Nanobody substitutions against an ImmA/IrrE family metallo-endopeptidase

The target was an ImmA/IrrE family metallo-endopeptidase, possibly a single domain of it: MPERDLRIDRRMTYGDLRRYADTLDVTVCSDRLPAGVNGVYDEQTKTIVIDRSLRYTQKRCTLVHELVHWSYFDSSCVGLASTKAETRTRRLTARTLVPGKYLDMLGSEYDGEPALIANELNVTVGVLEDYWRLVYSRSD

The starting binder was this nanobody (both chains are numbered sequentially): EVQLVESGGGLVQTGDSLRLSCAASGSLYGINALAWFRQAPGKQRELVARVKRSGRTYYADFAKVRFTISRDTAKQTVYLQMSSLRPEDTAVYYCAVLSEEGQYWGQGTQVTVSS

Modelled complex:
Amino acid sequence: MPERDLRIDRRMTYGDLRRYADTLDVTVCSDRLPAGVNGVYDEQTKTIVIDRSLRYTQKRCTLVHELVHWSYFDSSCVGLASTKAETRTRRLTARTLVPGKYLDMLGSEYDGEPALIANELNVTVGVLEDYWRLVYSRSD
Amino acid sequence: EVQLVESGGGLVQTGDSLRLSCAASGSLYGINALAWFRQAPGKQRELVARVKRSGRTYYADFAKVRFTISRDTAKQTVYLQMSSLRPEDTAVYYCAVLSEEGQYWGQGTQVTVSS
């Protein structure tokens, strides 16, 4: 079975990620998506769609999220399997983008304020919170 | 405004070849890929082949041996050469442009392969 590896550096900009995705067997495009939907991945078409209206920080986080779905061959589905795939994807996205070993220093520097820390890391507050809930809380 | 017009479909017999064409008109900015999709009755639309801005091509497993995608950048045209056609290839074939400004679709061209 072919395997899909991701080689993402947390410092890659949205543009860097788009150029990286051009080298993969997946196509990224932009469109207007329904309210509340930042991005989608469709395994049948191997297409990632990023909502055109997002700010670049949101686009960056969203593209990493959808690339993780691509790397796991995730398909659109309903139920428990879909929930597990989404949780894994959020965990891996946060682990990729948040520099865990520097987080205590950033917390001290910004008086623990999540919005300021997220801004410094160029991630959404949601990704930072996912790091704390899904990555930091684990004993690995 | 972008418009895509497919042509070249029709009724053919098993083993025949067909060449589909897609002419694009209008201002096309930020094109990431040109693609052919297909949709059989009662099924979801599926990728057949695409060519990225880089020239890299991708084919669905069912198409890898029998179909070839190509483009003529000067004429804004994309082609799908289909050979060794089978009844399961019967579908409406759609041309698509995947871009930074959206996804654009043609109206489709019917391909019917009789046994």

Every structure and every effect on binding described here is a computational judgment of a modelled interface, not a measurement.

The first variant, N32→D + L98→F, raised predicted affinity. In CDR1, N32 had hydrogen-bonded to the backbone of target V28, whereas the aspartate simply rested against that residue. In CDR3, L98 had lain against T27 and C29 on a target strand, and the larger phenylalanine also reached target T47. A broad ring may cover these small side chains more fully, though either substitution could have supplied the gain. Both were carried forward.

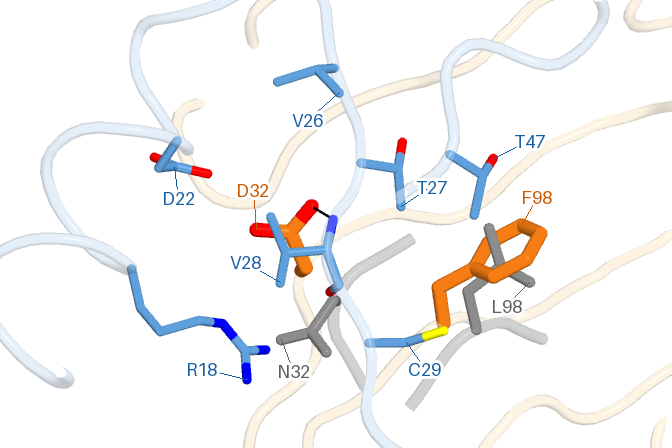
N32→D + L98→F near target R18, T27, V28, C29 and T47, with old side chains gray, new ones orange and target residues blue. The close-ups each come from a single predicted structure, whose polar contacts are dashed; a bond that most other predictions lack is treated as absent in the text.

With R50→S in CDR2, predicted affinity fell sharply, and the complex could no longer be modelled with confidence. The arginine had formed a salt bridge with target D25 and hydrogen bonds to target T27 and the backbone of target T45. Serine is short and uncharged, so it probably could not span these partners. R50 stayed.

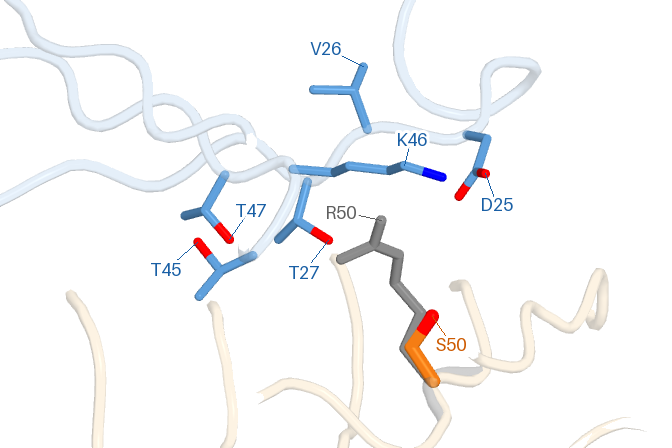
R50→S laid onto the earlier design's pose, near target D25, T27 and T45.

L34→M + Y58→N was computed to be favorable. CDR1 position 34 made no lasting contact with the target as either residue. In CDR2, Y58 had leaned on target L24 and D25, while the smaller asparagine touched only D25. Binder R50 gained a hydrogen bond to the backbone of target K46, but K52 lost one to the backbone of target A21. These mixed changes did not clearly explain the improvement. The pair became part of the best design so far.

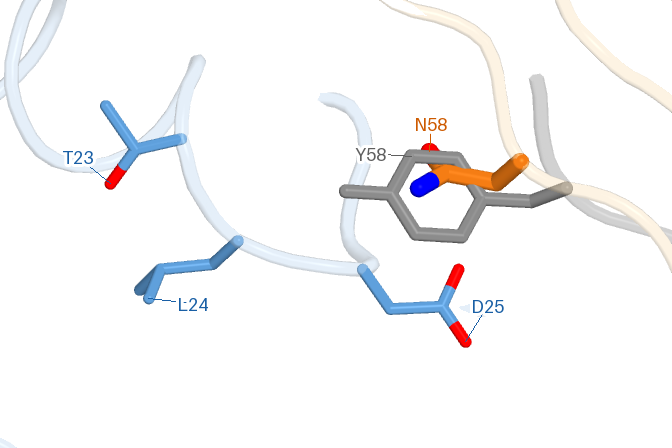
Y58→N beside target T23, L24 and D25.

R56→Y + N58→K brought a large fall in predicted affinity and was discarded. In CDR2, R56 had rested on target T23, at the end of a helix, whereas the tyrosine only grazed target L24. K58 formed a salt bridge with target D25, but binder R50 lost its contact with target V26. The lysine may have crowded R50, which already paired with D25. A new salt bridge was no guarantee of a better modelled interface.

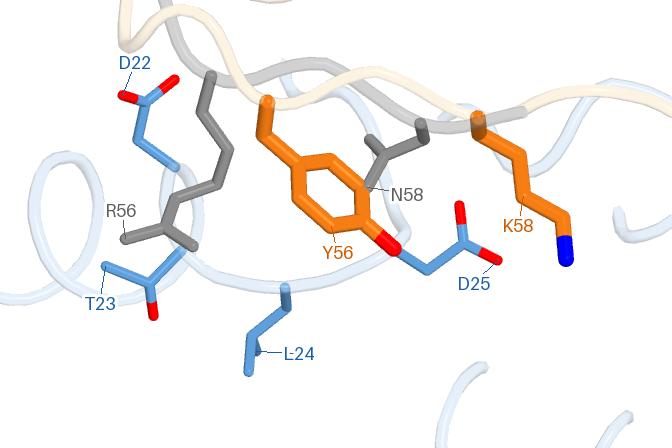
R56→Y + N58→K beside target D22, T23, L24 and D25.

Predicted affinity also dropped steeply for R50→S + R56→K, which gave no reliable model of the complex. The variant removed the arginine that linked target D25, V26, T27 and K46, along with the one lying on target T23. Because R50→S alone had been enough for such a result, little could be learned about K56. Neither substitution was kept.

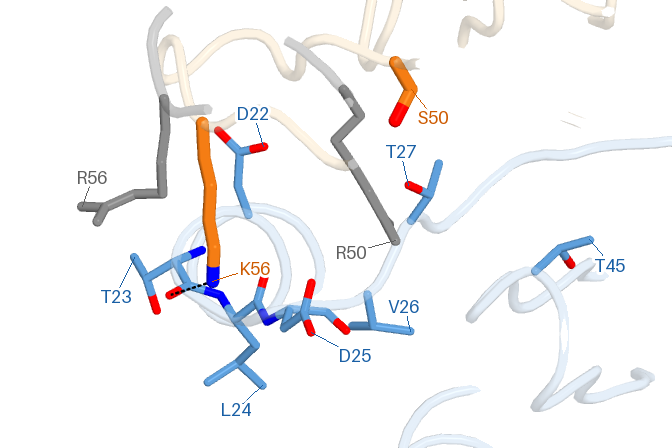
R50→S + R56→K near target T23, D25, V26, T27 and T45.

R53→K + F98→W was computed to be strongly unfavorable and was set aside. R53 in CDR2 had only brushed target D22, and the lysine made no consistent contact. Tryptophan covered the same target residues as phenylalanine, T27, C29 and T47. However, binder S99 and G102 lost their backbone hydrogen bonds to the backbone of target S30. The bulkier ring may have nudged CDR3 away from that strand, although it was not tested alone.

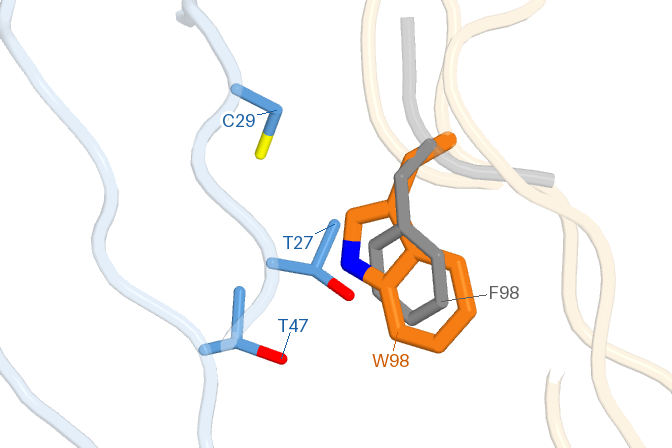
F98→W against target T27, C29 and T47.

For S54→R + R56→K, predicted affinity fell a long way and the nanobody's placement became uncertain. S54 in CDR2 had hydrogen-bonded to target D22, with R56 next to it on target T23. An arginine might seem a natural partner for an aspartate, but a site within serine's reach may leave no room for so long a side chain. The contributions could not be separated, and the variant was dropped.

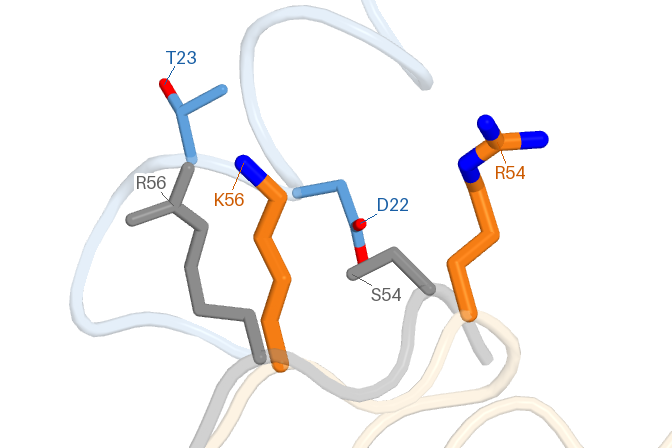
S54→R + R56→K beside target D22 and T23.

D32→Q + K52→L lowered predicted affinity greatly, leaving no trustworthy pose. In the best design so far, D32 formed a salt bridge with target R18, and K52 in CDR2 hydrogen-bonded to the backbone of target D22, L24 and V26. Backbone carbonyls exposed where a helix ends are good partners for a lysine's charged tip. Leucine cannot donate such bonds and glutamine lacks aspartate's charge, so either loss could have mattered. Both existing residues remained.

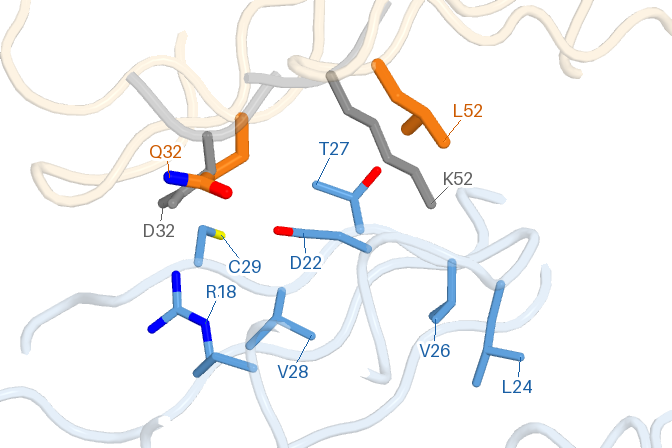
D32→Q + K52→L near target R18, D22, L24 and V26.

The variant R56→K + N58→S was computed to be much less favorable and was not adopted. R56 and N58 had sat against target T23 and D25, respectively. The lysine merely skimmed target T23, L24 and D25, the serine scarcely reached D25, and binder R50 lost contact with target V26. Preserving charge and polarity was not enough, perhaps because the smaller side chains loosened the fit of CDR2.

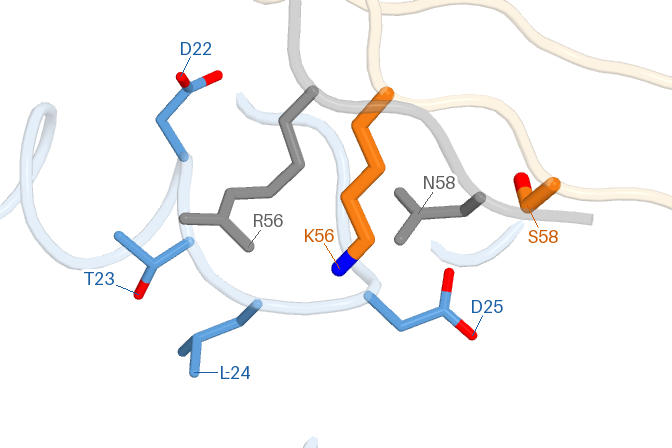
R56→K + N58→S beside target D22, T23, L24 and D25.

Predicted affinity fell with D32→N + F98→H, so this pair was also left behind. Asparagine exchanged the salt bridge with target R18 for a hydrogen bond to the backbone of target V28, and binder E100 paired with R18 instead. The smaller, more polar histidine kept contact with target T27 but not C29 or T47. Binder R50 also lost its salt bridge with target D25. Thinner coverage of the strands and rearranged charge pairs were both plausible causes.

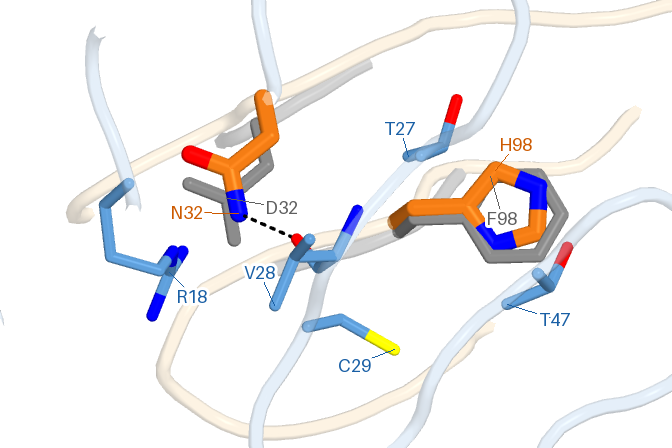
D32→N + F98→H near target R18, T27, V28, C29 and T47.

K52→V + S99→N was computed to be highly unfavorable, with no dependable binding arrangement. Valine, like leucine before it, could not replace the lysine's hydrogen bonds to the backbone of target D22, L24 and V26. S99 in CDR3 had bonded to target S30 through its backbone, which asparagine could in principle also do. That made the loss of K52 the likelier cause, though unproven. The variant was rejected.

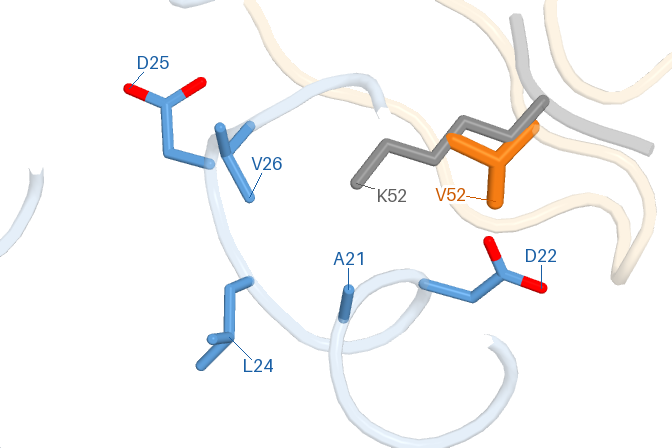
K52→V near target A21, D22, L24, D25 and V26.

The single substitution L28→I in CDR1 made predicted affinity rise. Neither leucine nor isoleucine stayed in contact with the target, so the contacts offered no explanation. Isoleucine branches closer to the backbone and might have influenced the loop's shape. It was retained in the best design so far.

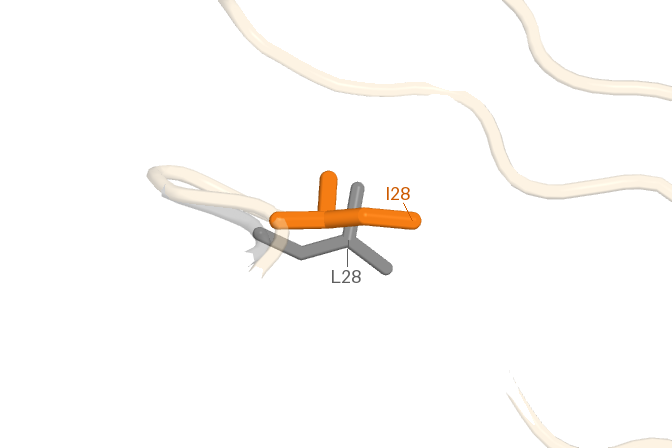
L28→I, with no target residue close enough to be drawn.

R50→Y + S54→R sent predicted affinity far down, and no convincing complex emerged. The variant took away both the bonds from R50 to target D25, T27, T45 and K46 and the hydrogen bond from S54 to target D22. Tyrosine has length and a hydroxyl group but no positive charge, so it was probably a poor stand-in for arginine. Neither change went forward.

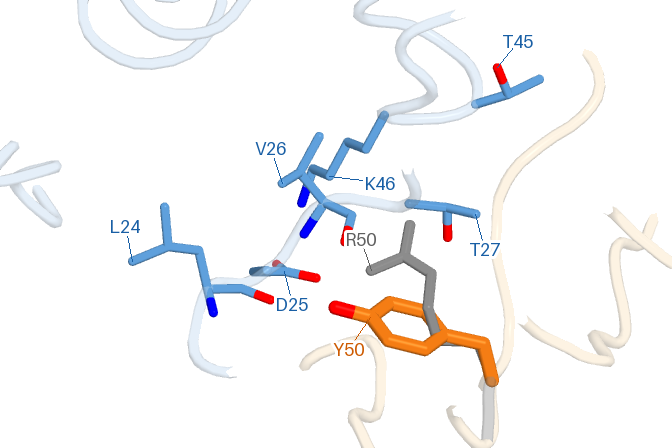
R50→Y laid onto the earlier design's pose, near target D25, V26, T27, T45 and K46.

F98→L + E101→D left predicted affinity essentially unchanged. Leucine kept contact with target T27 and C29 but gave up T47. At CDR3 position 101, the hydrogen bond to target R52 came from the binder's backbone and survived the shorter side chain. The result suggested that position 98 did not strictly need a ring, and that L98→F might not have driven the first gain. The best design so far kept F98 and E101.

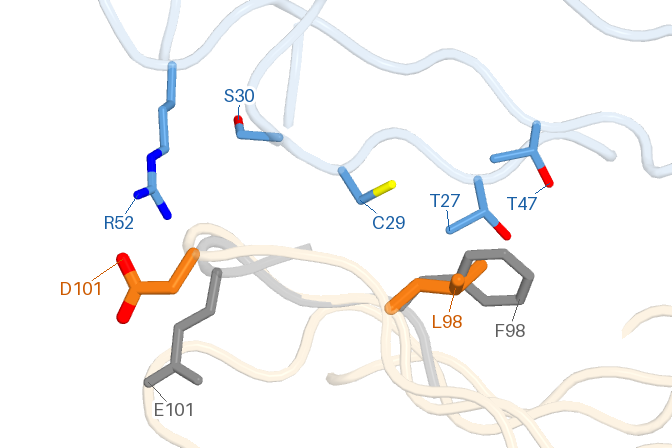
F98→L + E101→D near target T27, C29, T47 and R52.

With R53→S + R56→F, predicted affinity rose substantially. Position 53 had no persistent target contact before or after. Phenylalanine lay against both target D22 and T23, where arginine had met only T23. Binder S54 also settled against D22, and E100 gained a salt bridge with target R18 and a hydrogen bond to target S30. The ring may have fitted the helix end well, but the similar tyrosine had fared badly alongside N58→K, so its hydroxyl or the accompanying substitutions presumably mattered. Both changes were carried forward.

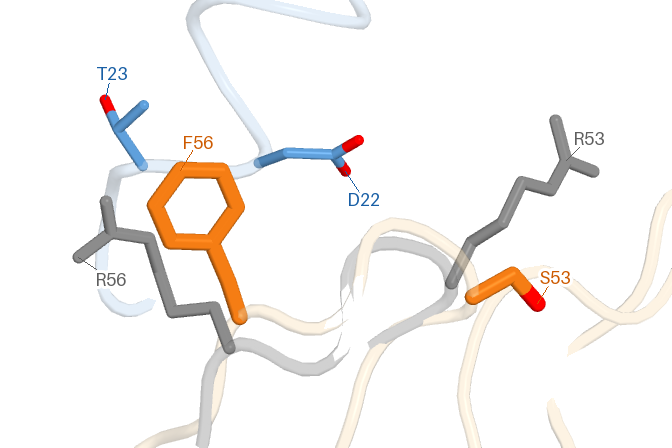
R53→S + R56→F beside target D22 and T23.

R50→W alone was computed to be very unfavorable, and the nanobody could not be placed reliably. The arginine had paired with target D25, touched target V26 and hydrogen-bonded to target T27. Tryptophan is large but rigid and neutral. Taken with the serine result, this suggested that the site needed arginine's charge and hydrogen bonding, for which bulk could not compensate. R50 was kept.

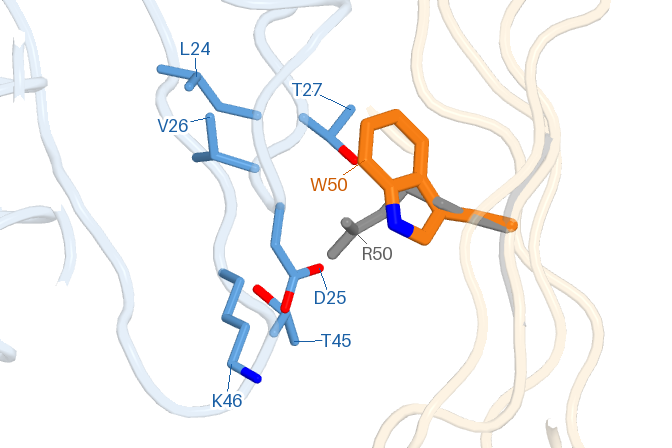
R50→W laid onto the earlier design's pose, near target D25, V26 and T27.

S99→L + G102→H caused a steep fall in predicted affinity and produced no credible pose. Both original CDR3 residues had hydrogen-bonded to target S30, backbone to backbone. Such bonds depend on loop shape, and glycine permits conformations that other residues adopt poorly. The larger side chains may have distorted the loop or obstructed its approach. The variant was discarded.

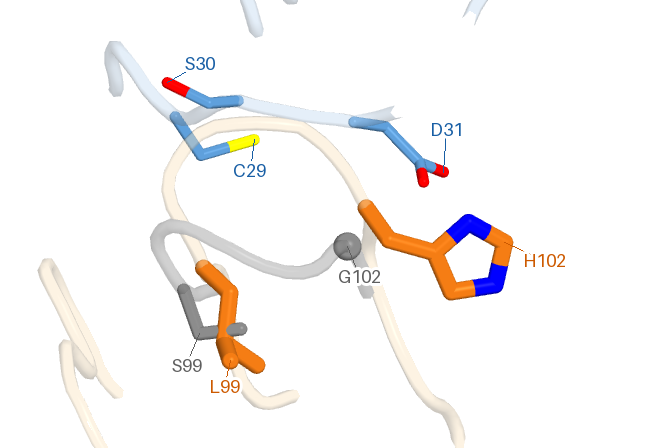
S99→L + G102→H laid onto the earlier design's pose, near target C29, S30 and D31.

The best design overall combined L28→I + N32→D + L34→M + R53→S + R56→F + Y58→N + L98→F. Its interface was modelled with confidence, and its predicted affinity was far above that of the start: EVQLVESGGGLVQTGDSLRLSCAASGSIYGIDAMAWFRQAPGKQRELVARVKSSGFTNYADFAKVRFTISRDTAKQTVYLQMSSLRPEDTAVYYCAVFSEEGQYWGQGTQVTVSS

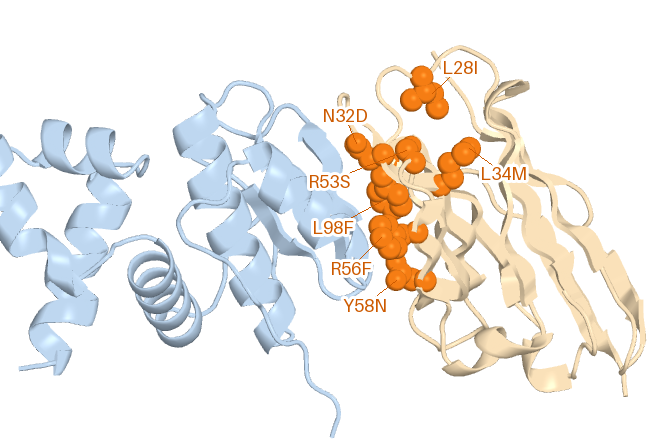
The whole final complex, with the target pale blue, the binder pale orange and side chains that differ from the start as orange spheres.

For this target, the predictions favored a binder anchored through CDR2. The clearest preference was arginine at binder position 50, bridging target D25 and T27. Lysine at 52, bonding to the target backbone around the helix end, also appeared important, though it was only replaced in pairs. Around these, the predictions favored a small hydrogen-bonding serine at 54 for target D22, asparagine at 58 beside target D25, and phenylalanine at 56 over target D22 and T23, introduced together with serine at 53.

Along the target's strands, they favored a hydrophobic residue of moderate size at binder position 98, phenylalanine or perhaps leucine, over target T27 and C29. Small S99 and G102 paired with the backbone of target S30, acidic D32 and E100 met target R18, and framework F37 and W105 lay against target T45. Isoleucine at 28 was favored despite sitting away from the interface.

The predictions argued against replacing R50. Less directly, because these changes came in pairs, they disfavored aliphatic residues at 52, arginine at 54, lysine or tyrosine at 56, lysine or serine at 58, neutral amides at 32, histidine or tryptophan at 98, and larger side chains at 99 and 102.